The target was a SLOG family protein from Streptomyces, possibly a single domain of it.

Target sequence: MKILVTGSRDWEDAATVERAIFHALYETKTAHRESVLIHGACPTGADAQAARYATAMGMHVLAVPAQWDRWGKSAGYIRNGEMIDLDPDVCLAFIRSRSRGASMTADLAEKAGIETRRVLA

Starting minibinder sequence: MRVLILNSKKGNIYYSDGKEFKKLTEEELEELLKKEKGVRVVEADTDDLTEEEIADIMRLFYKP

Co-folded model of the target and the binder:
């Protein structure tokens, strides 16, 4: 199973992130070791929390950093498009304070036909 | 997706088409992009992973 996590850099509630990932695997009867967590390599927030959970539980982790030197201001948008183009099975979005970046990625995933779940704080 | 490329910051280029997994040179990647359609290139943090781990990850993108 391929799980895309996106979210606010200031997301604090790690238990909510962990529970959402576990639930997605439980619903599909997928073992953690047979799954990959895809995230945007943000050092804080939902990305960092999901990556720590995935590592601890034996999931594969694929970090996709933005190429700021190459694309400048557009790097985050381009990176998010690359993750969506990997065609994840589900997108889990953890959105605090109506963050535009996390909301935009969730909208793009949904428009691409990816099952998208938003968790608001 | 027919071909997936994971390209790292250190310049390591990993190829899969669901049947084989291999490492490419920059020249081989350039030739592939000229000849092949349906290639996805993603820059990913693979430098701390073994080639076996990278191959396992790339296989997941080709499993039903």
């Amino acid at each position: 199973m391929k799980i895309l996590v996106t979210g606010s850099r200031d997301w604090e509630d790690a238990a909510t992130v962990e529970r959402a990932i576990f639930h997605a695997l439980y619903e599909t009867k997928t073992a953690h070791r047979e799954s990959v967590l895809i995230h945007g390599a943000c050092p804080t927030g939902a990305d960092a929390q999901a990556a720590r959970y995935a590592t601890a539980m034996g999931m594969h982790v694929l970090a996709v950093p933005a190429q700021w030197d190459r694309w400048g201001k557009s790097a985050g948008y381009i990176r998010n498009g690359e993750m969506i183009d990997l065609d994840p099975d589900v997108c889990l979005a953890f959105i605090r304070s109506r963050s535009r970046g996390a909301s935009m990625t969730a909208d793009l995933a949904e428009k691409a036909g990816i099952e998208t779940r938003r968790v608001l704080a | 997706m027919r071909v997936l490329i994971l390209n790292s910051k250190k310049g390591n280029i990993y190829y899969s088409d669901g049947k084989e997994f291999k490492k490419l040179t920059e020249e081989e990647l350039e030739e592939l992009l000229k000849k092949e359609k349906g290639v996805r290139v993603v820059e990913a943090d693979t430098d701390d992973l073994t080639e076996e781990e990278i191959a396992d990850i790339m296989r997941l993108f080709y499993k039903p």

Nothing was measured in a laboratory, so every structure and outcome described here is a computed prediction.

The first step, Phe61Leu in the binder's second helix, left predicted binding essentially unchanged. Phe61 had rested against the target's Lys2, Ile38 and Leu86. Leucine kept Lys2 and Leu86 but lost Ile38, while the binder's Asp56 and Ile57 picked up the target's His60 and Leu62, respectively. A somewhat smaller hydrophobic side chain was apparently adequate here. The starting design remained the incumbent.

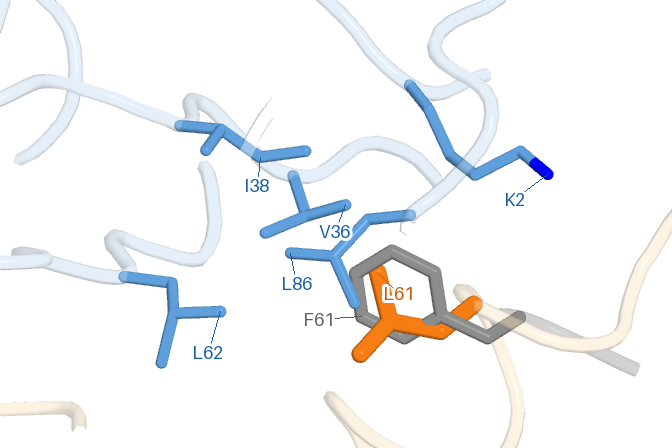
Phe61Leu is shown with the old side chain in gray, the new one in orange and the target's Lys2, Val36, Ile38, Leu62 and Leu86 in blue. The close-ups each come from a single predicted structure, whose polar contacts are dashed; only those that persist from model to model count as bonds in the text.

Lys63Leu, in the loop at the binder's C-terminus, came out ahead in the prediction. Neither lysine nor leucine held a persistent contact with the target, although the binder's Ile57 gained one with the target's Leu62. The substitution may have influenced how the preceding helix settled, but any such effect was indirect. Leu63 was carried forward in the new incumbent.

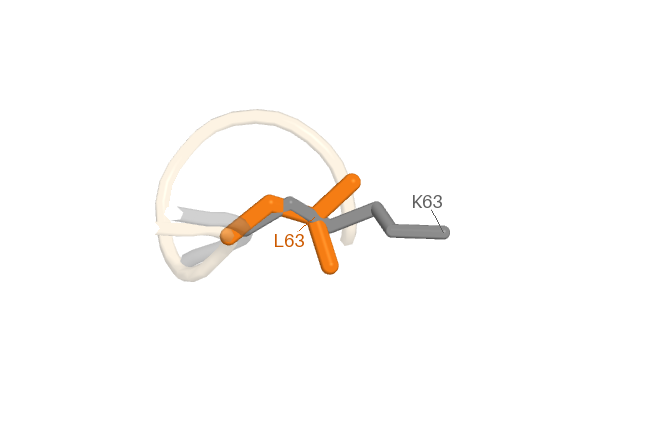
Lys63Leu is shown with no target residue near enough to draw.

With Leu6Glu, in the binder's first strand, computed binding went down sharply. Leu6 had only grazed the target's Leu62, and glutamate made no lasting contact. Elsewhere the binder's Leu4 left the target's Leu86, Asp45 stopped leaning on the target's Ala63, and Ile57 traded the target's Leu62 for Val36. These scattered changes suggested that Leu6 helped hold the binding face in shape, a role poorly suited to a charged group.

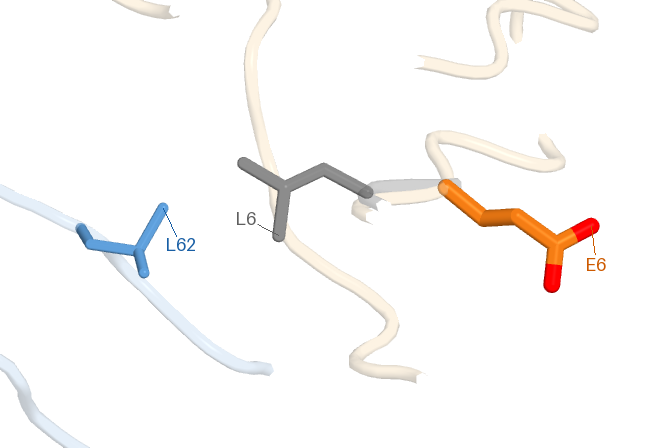
Leu6Glu is shown beside the target's Leu62.

Predicted binding was weaker after Lys9Glu, a charge reversal in a binder loop. Neither residue engaged the target consistently, and the only contact lost lay between the binder's Asp45 and the target's Ala63. Glutamate might have been unwelcome near the target's acidic Asp69, but the contacts did not establish a cause.

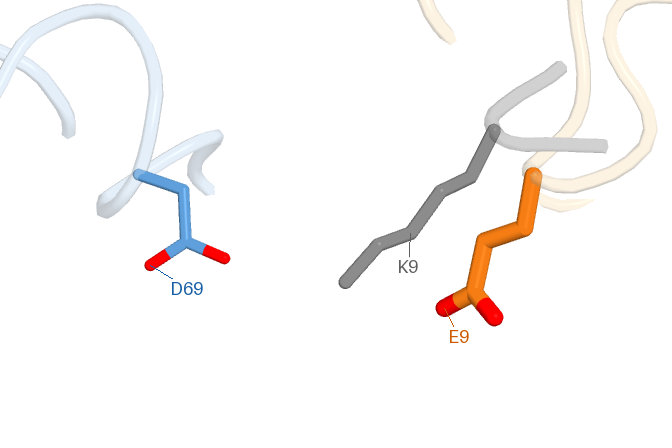
Lys9Glu is shown with the target's Asp69.

Glu43His, in the binder's fourth strand, was predicted to boost binding. Glu43 had lain against the target's Gln67, formed a salt bridge with Arg70 and made a backbone hydrogen bond to Glu82. Histidine gave up the salt bridge but kept the backbone bond, and it both hydrogen-bonded to and nestled against Gln67 and Glu82. Its compact polar ring probably suited this spot better than a negative charge beside Glu82. The design with His43 and Leu63 became the incumbent.

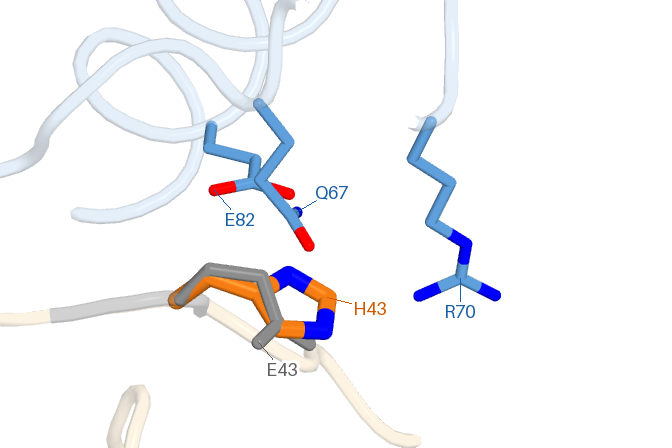
Glu43His is shown among the target's Gln67, Arg70 and Glu82.

Thr46Ile, in the loop after that strand, fell far behind in the prediction. Threonine had brushed the target's Leu62, and isoleucine merely brushed Val61. The binder's Arg40 gained a salt bridge to the target's Asp85, but Leu4 lost the target's Leu86, Val42 lost its Val64, and His43 lost the hydrogen bond to its Gln67. The bulkier, nonpolar residue may have altered the loop and shifted the adjoining strand.

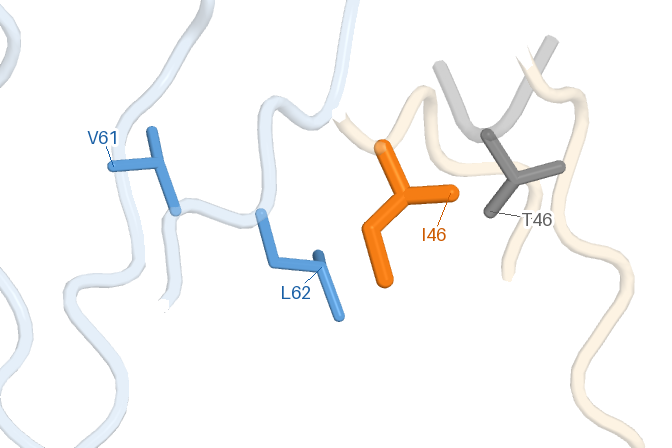
Thr46Ile is shown beside the target's Val61 and Leu62.

His43Leu greatly reduced predicted binding. Leucine lay against the target's Pro65 and Gln67 but kept none of histidine's hydrogen bonds, not even the backbone bond to Glu82. The neighboring binder residue Val42 also lost touch with Glu82. A purely hydrophobic side chain seemed a poor match for this polar patch.

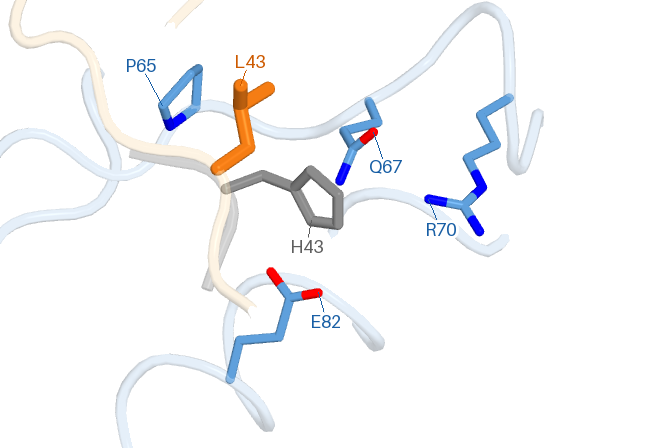
His43Leu is shown among the target's Pro65, Gln67, Arg70 and Glu82.

Lys9Glu was tried again, now on the incumbent carrying His43, and computed binding held about level. Position 9 still made no stable contact. The binder's His43 gained contact with the target's Pro65 and lost its side-chain hydrogen bonds to Gln67 and Glu82, so those bonds alone were unlikely to explain histidine's advantage. The earlier penalty for this substitution was either dependent on context or not robust. The incumbent kept Lys9.

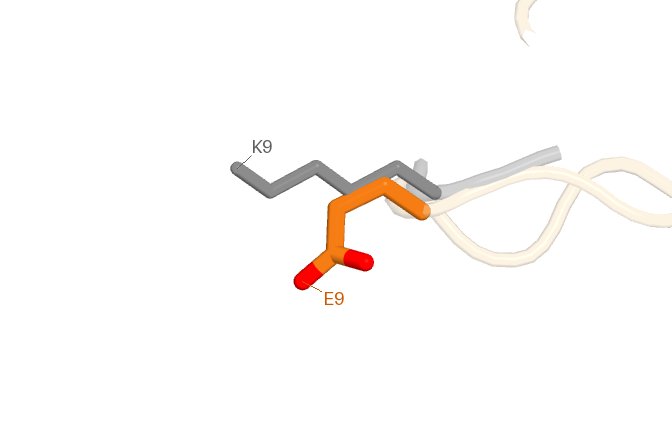
Lys9Glu is shown with no target residue within drawing range.

Predicted binding was much weaker with Phe61Ala. In the incumbent, the binder's phenylalanine spanned the target's Lys2, Ile38, Leu62 and Leu86, whereas alanine offered only a backbone hydrogen bond to Lys2. The binder's Leu60 also came away from the target's Ser35, and Asp45 no longer pressed on its Ala63. Since leucine had been tolerated, the likely problem was too little hydrophobic bulk to cover this patch.

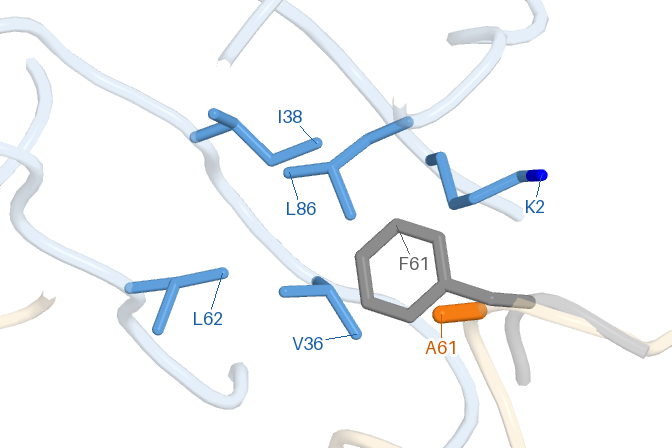
Phe61Ala is shown with the target's Lys2, Val36, Ile38, Leu62 and Leu86.

Ala44Leu was predicted to diminish binding severely. Ala44, just past the binder's fourth strand, had sat against the target's Leu62, next to the backbone hydrogen bond between the binder's Asp45 and the target's Ala63. The variant could not be placed reliably on the target, so its contacts were unknown. Crowding where the backbones approached each other was a plausible cause.

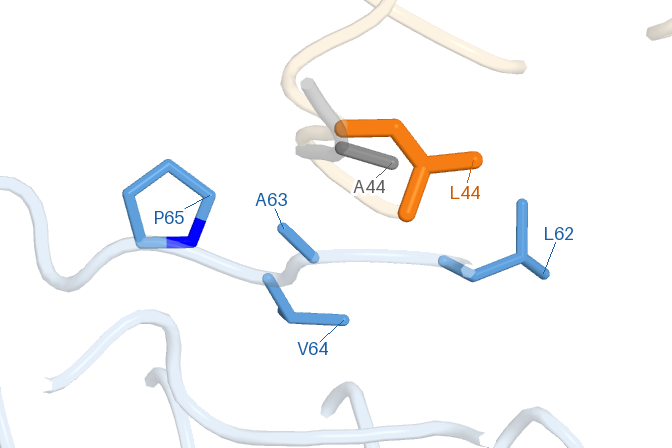
Ala44Leu is shown beside the target's Leu62, Ala63, Val64 and Pro65.

His43Thr came out behind in the prediction. Threonine preserved the contact and hydrogen bond with the target's Gln67, along with the backbone bond to Glu82, but lost histidine's side-chain interactions with Glu82. It appeared suitably polar yet too short to span both residues, which fitted a milder penalty than leucine's.

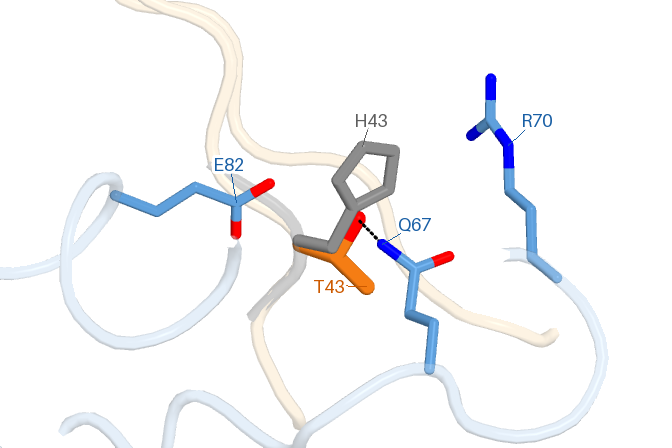
His43Thr is shown with the target's Gln67, Arg70 and Glu82.

Computed binding went down steeply with His43Tyr. Tyrosine touched the target's Gln67 and kept the backbone bond to Glu82, but its side chain hydrogen-bonded to neither. The binder's Ile57 gained the target's Val36, while Asp45 eased off its Ala63. An aromatic ring was evidently not enough, and histidine's particular size and placement of polar atoms probably mattered together.

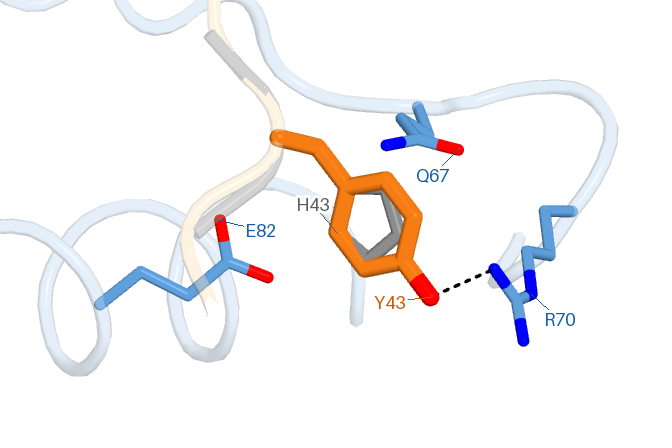
His43Tyr is shown with the target's Gln67, Arg70 and Glu82.

Val42Arg, in the binder's fourth strand, left predicted binding far weaker. Valine had fitted among the target's Val64, Glu82 and Leu86, and with arginine no dependable binding arrangement emerged. Although the target's Glu82 and Asp85 offered negative charges nearby, a long, charged side chain probably could not replace a compact one against Val64 and Leu86.

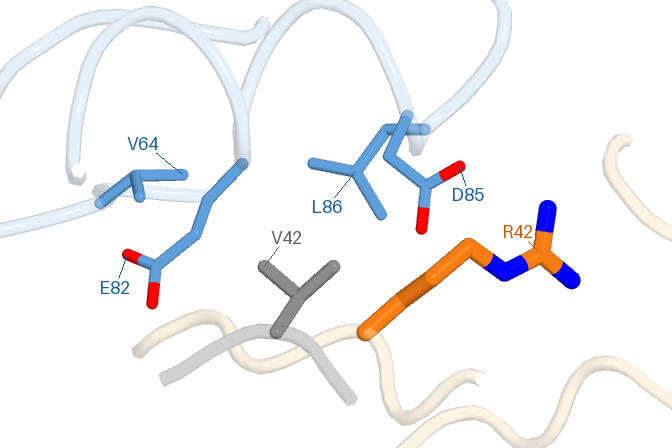
Val42Arg is shown among the target's Val64, Glu82, Asp85 and Leu86.

Ala44Tyr trailed the incumbent by a wide margin in the prediction. Like alanine, tyrosine contacted the target's Leu62. The binder's Leu6 now met Leu62 too, and Thr46 hydrogen-bonded to the backbone of the target's Ala63, while Asp45 lost its close fit against that residue. Together with the leucine result, this suggested that bulk at position 44 disturbed the loop's seating, even when it brought new contacts.

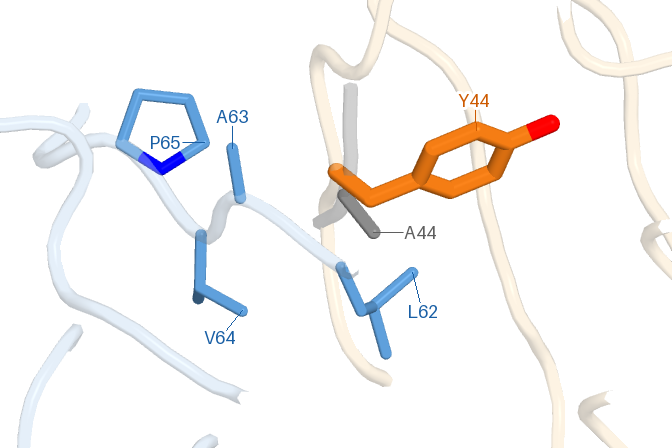
Ala44Tyr is shown beside the target's Leu62, Ala63, Val64 and Pro65.

Leu6Met reduced predicted binding. Methionine lacked even leucine's faint contact with the target's Leu62. The binder's Ser8 and Ile57 gained the target's Pro65 and Val36, but its Leu4, Asp45 and Phe61 lost close contact with Leu86, Ala63 and Ile38, respectively. The penalty was smaller than glutamate's, consistent with a supporting position that needed hydrophobicity and preferred leucine's shape.

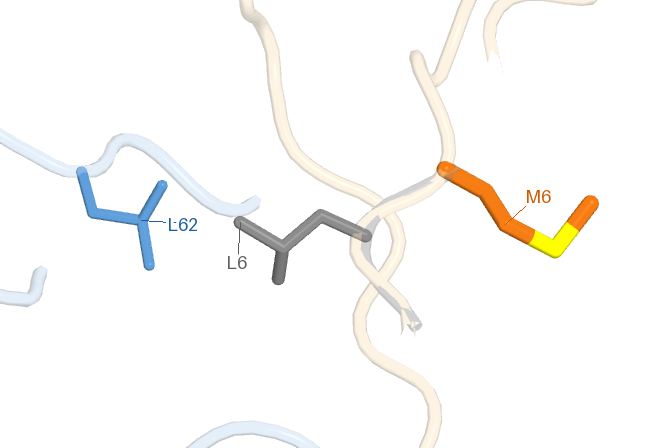
Leu6Met is shown beside the target's Leu62.

After Phe61Asp, computed binding went down drastically. The variant had no trustworthy placement to compare with phenylalanine's broad contact across the target's Lys2, Ile38, Leu62 and Leu86. Aspartate could in principle have paired with Lys2, but a short, charged group was probably ill suited to the otherwise hydrophobic patch, in keeping with the alanine and leucine results.

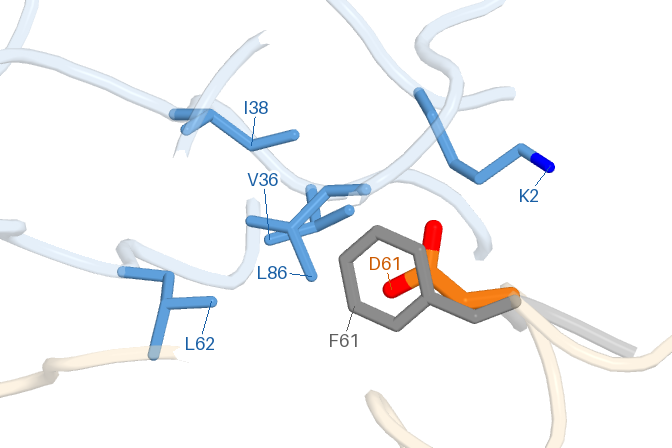
Phe61Asp is laid onto the earlier design's pose, with the target's Lys2, Val36, Ile38, Leu62 and Leu86.

Glu53Thr, in the binder's second helix, made predicted binding much weaker. Glutamate had both touched and hydrogen-bonded to the target's His60, and threonine only touched it. The binder's Asp56 took over bonding to His60, Arg40 formed a salt bridge with the target's Asp85, and Thr46 bonded to the backbone of its Val61. However, Leu4 lost the target's Leu86, Val42 lost its Val64, and His43 lost the backbone bond to its Glu82. Threonine, short and less favorable in helices, may have shifted the whole binding face.

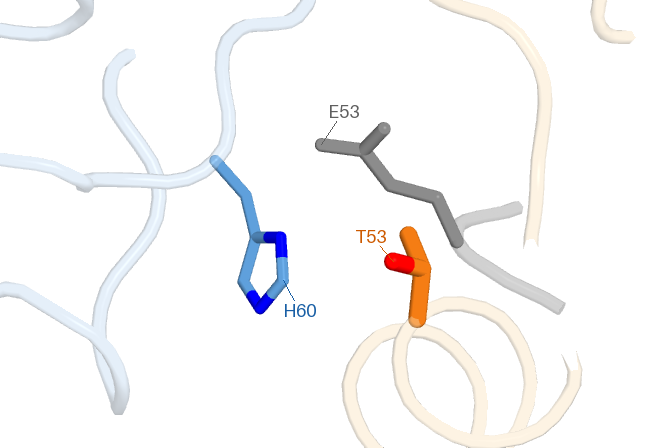
Glu53Thr is shown beside the target's His60.

Leu49Met, in the loop before that helix, left predicted binding much as it was. Both side chains only skimmed the target's Val61, and a new contact between the binder's Met1 and the target's Leu86 brought no clear benefit. This peripheral position seemed to accept either hydrophobic residue, and the incumbent kept leucine.

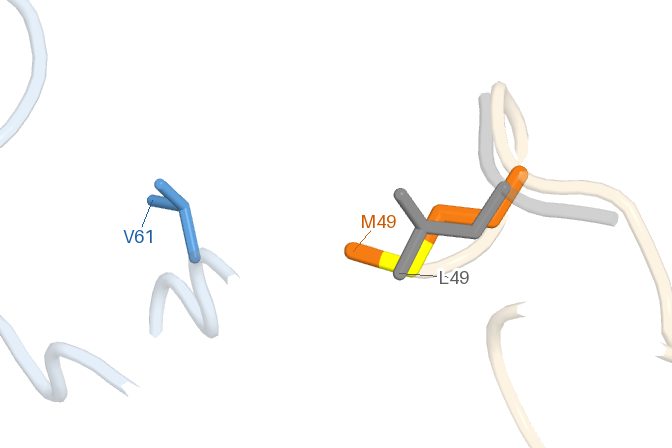
Leu49Met is shown beside the target's Val61.

With Glu53Gln, computed binding showed no real change. Glutamine lost the hydrogen bond to the target's His60 and made only glancing contact with it. Neither that bond nor the negative charge therefore appeared essential. Threonine's penalty more likely reflected its shape or helix preference, since glutamine resembles glutamate in both. The incumbent stayed as it was.

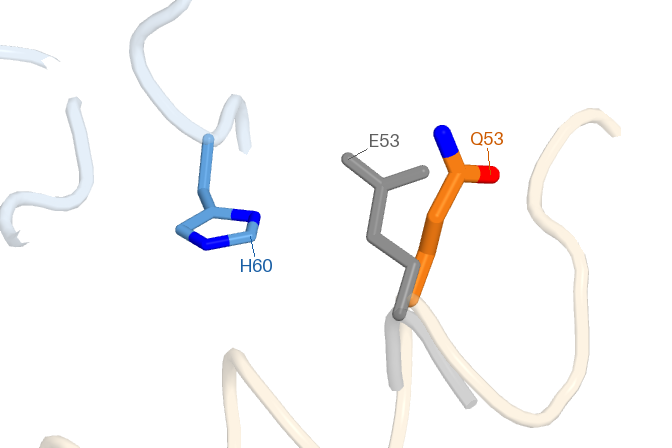
Glu53Gln is shown beside the target's His60.

The best design overall carried Lys63Leu and Glu43His. Its predicted binding was far stronger than the starting design's, and its interface was modelled with confidence.

Final sequence: MRVLILNSKKGNIYYSDGKEFKKLTEEELEELLKKEKGVRVVHADTDDLTEEEIADIMRLFYLP

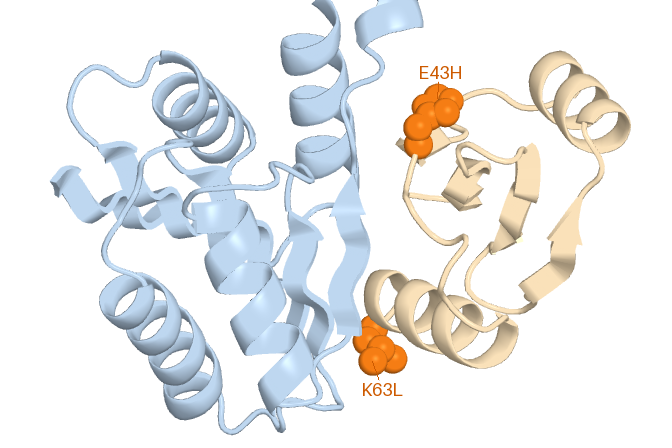
The final complex is shown with the target in pale blue, the binder in pale orange and the side chains of Glu43His and Lys63Leu as orange spheres.

For this target, the predictions favored a binder whose fourth strand and following loop fitted closely, with compact Val42 against the target's Val64 and Leu86, small Ala44 against its Leu62, and the backbone of Asp45 bonded to its Ala63. At binder position 43, facing the target's Gln67 and Glu82, histidine outperformed glutamate, threonine, leucine and tyrosine. The second helix needed a sizable hydrophobic residue at position 61, phenylalanine or leucine, for the patch around the target's Lys2, Ile38 and Leu86. Near the target's His60, position 53 accepted a long polar residue, glutamate or glutamine. The binder's Leu4, Arg40, Ile57 and Leu60 completed the interface but were never varied.

The predictions also favored Leu6, Thr46 and Leu63 in the binder, despite their having little or no direct contact with the target. They weighed against bulk at position 44, arginine at 42, small or charged residues at 61, threonine at 53, isoleucine at 46, and glutamate or methionine at 6. New salt bridges and hydrogen bonds did not rescue designs in which the existing close fit had loosened.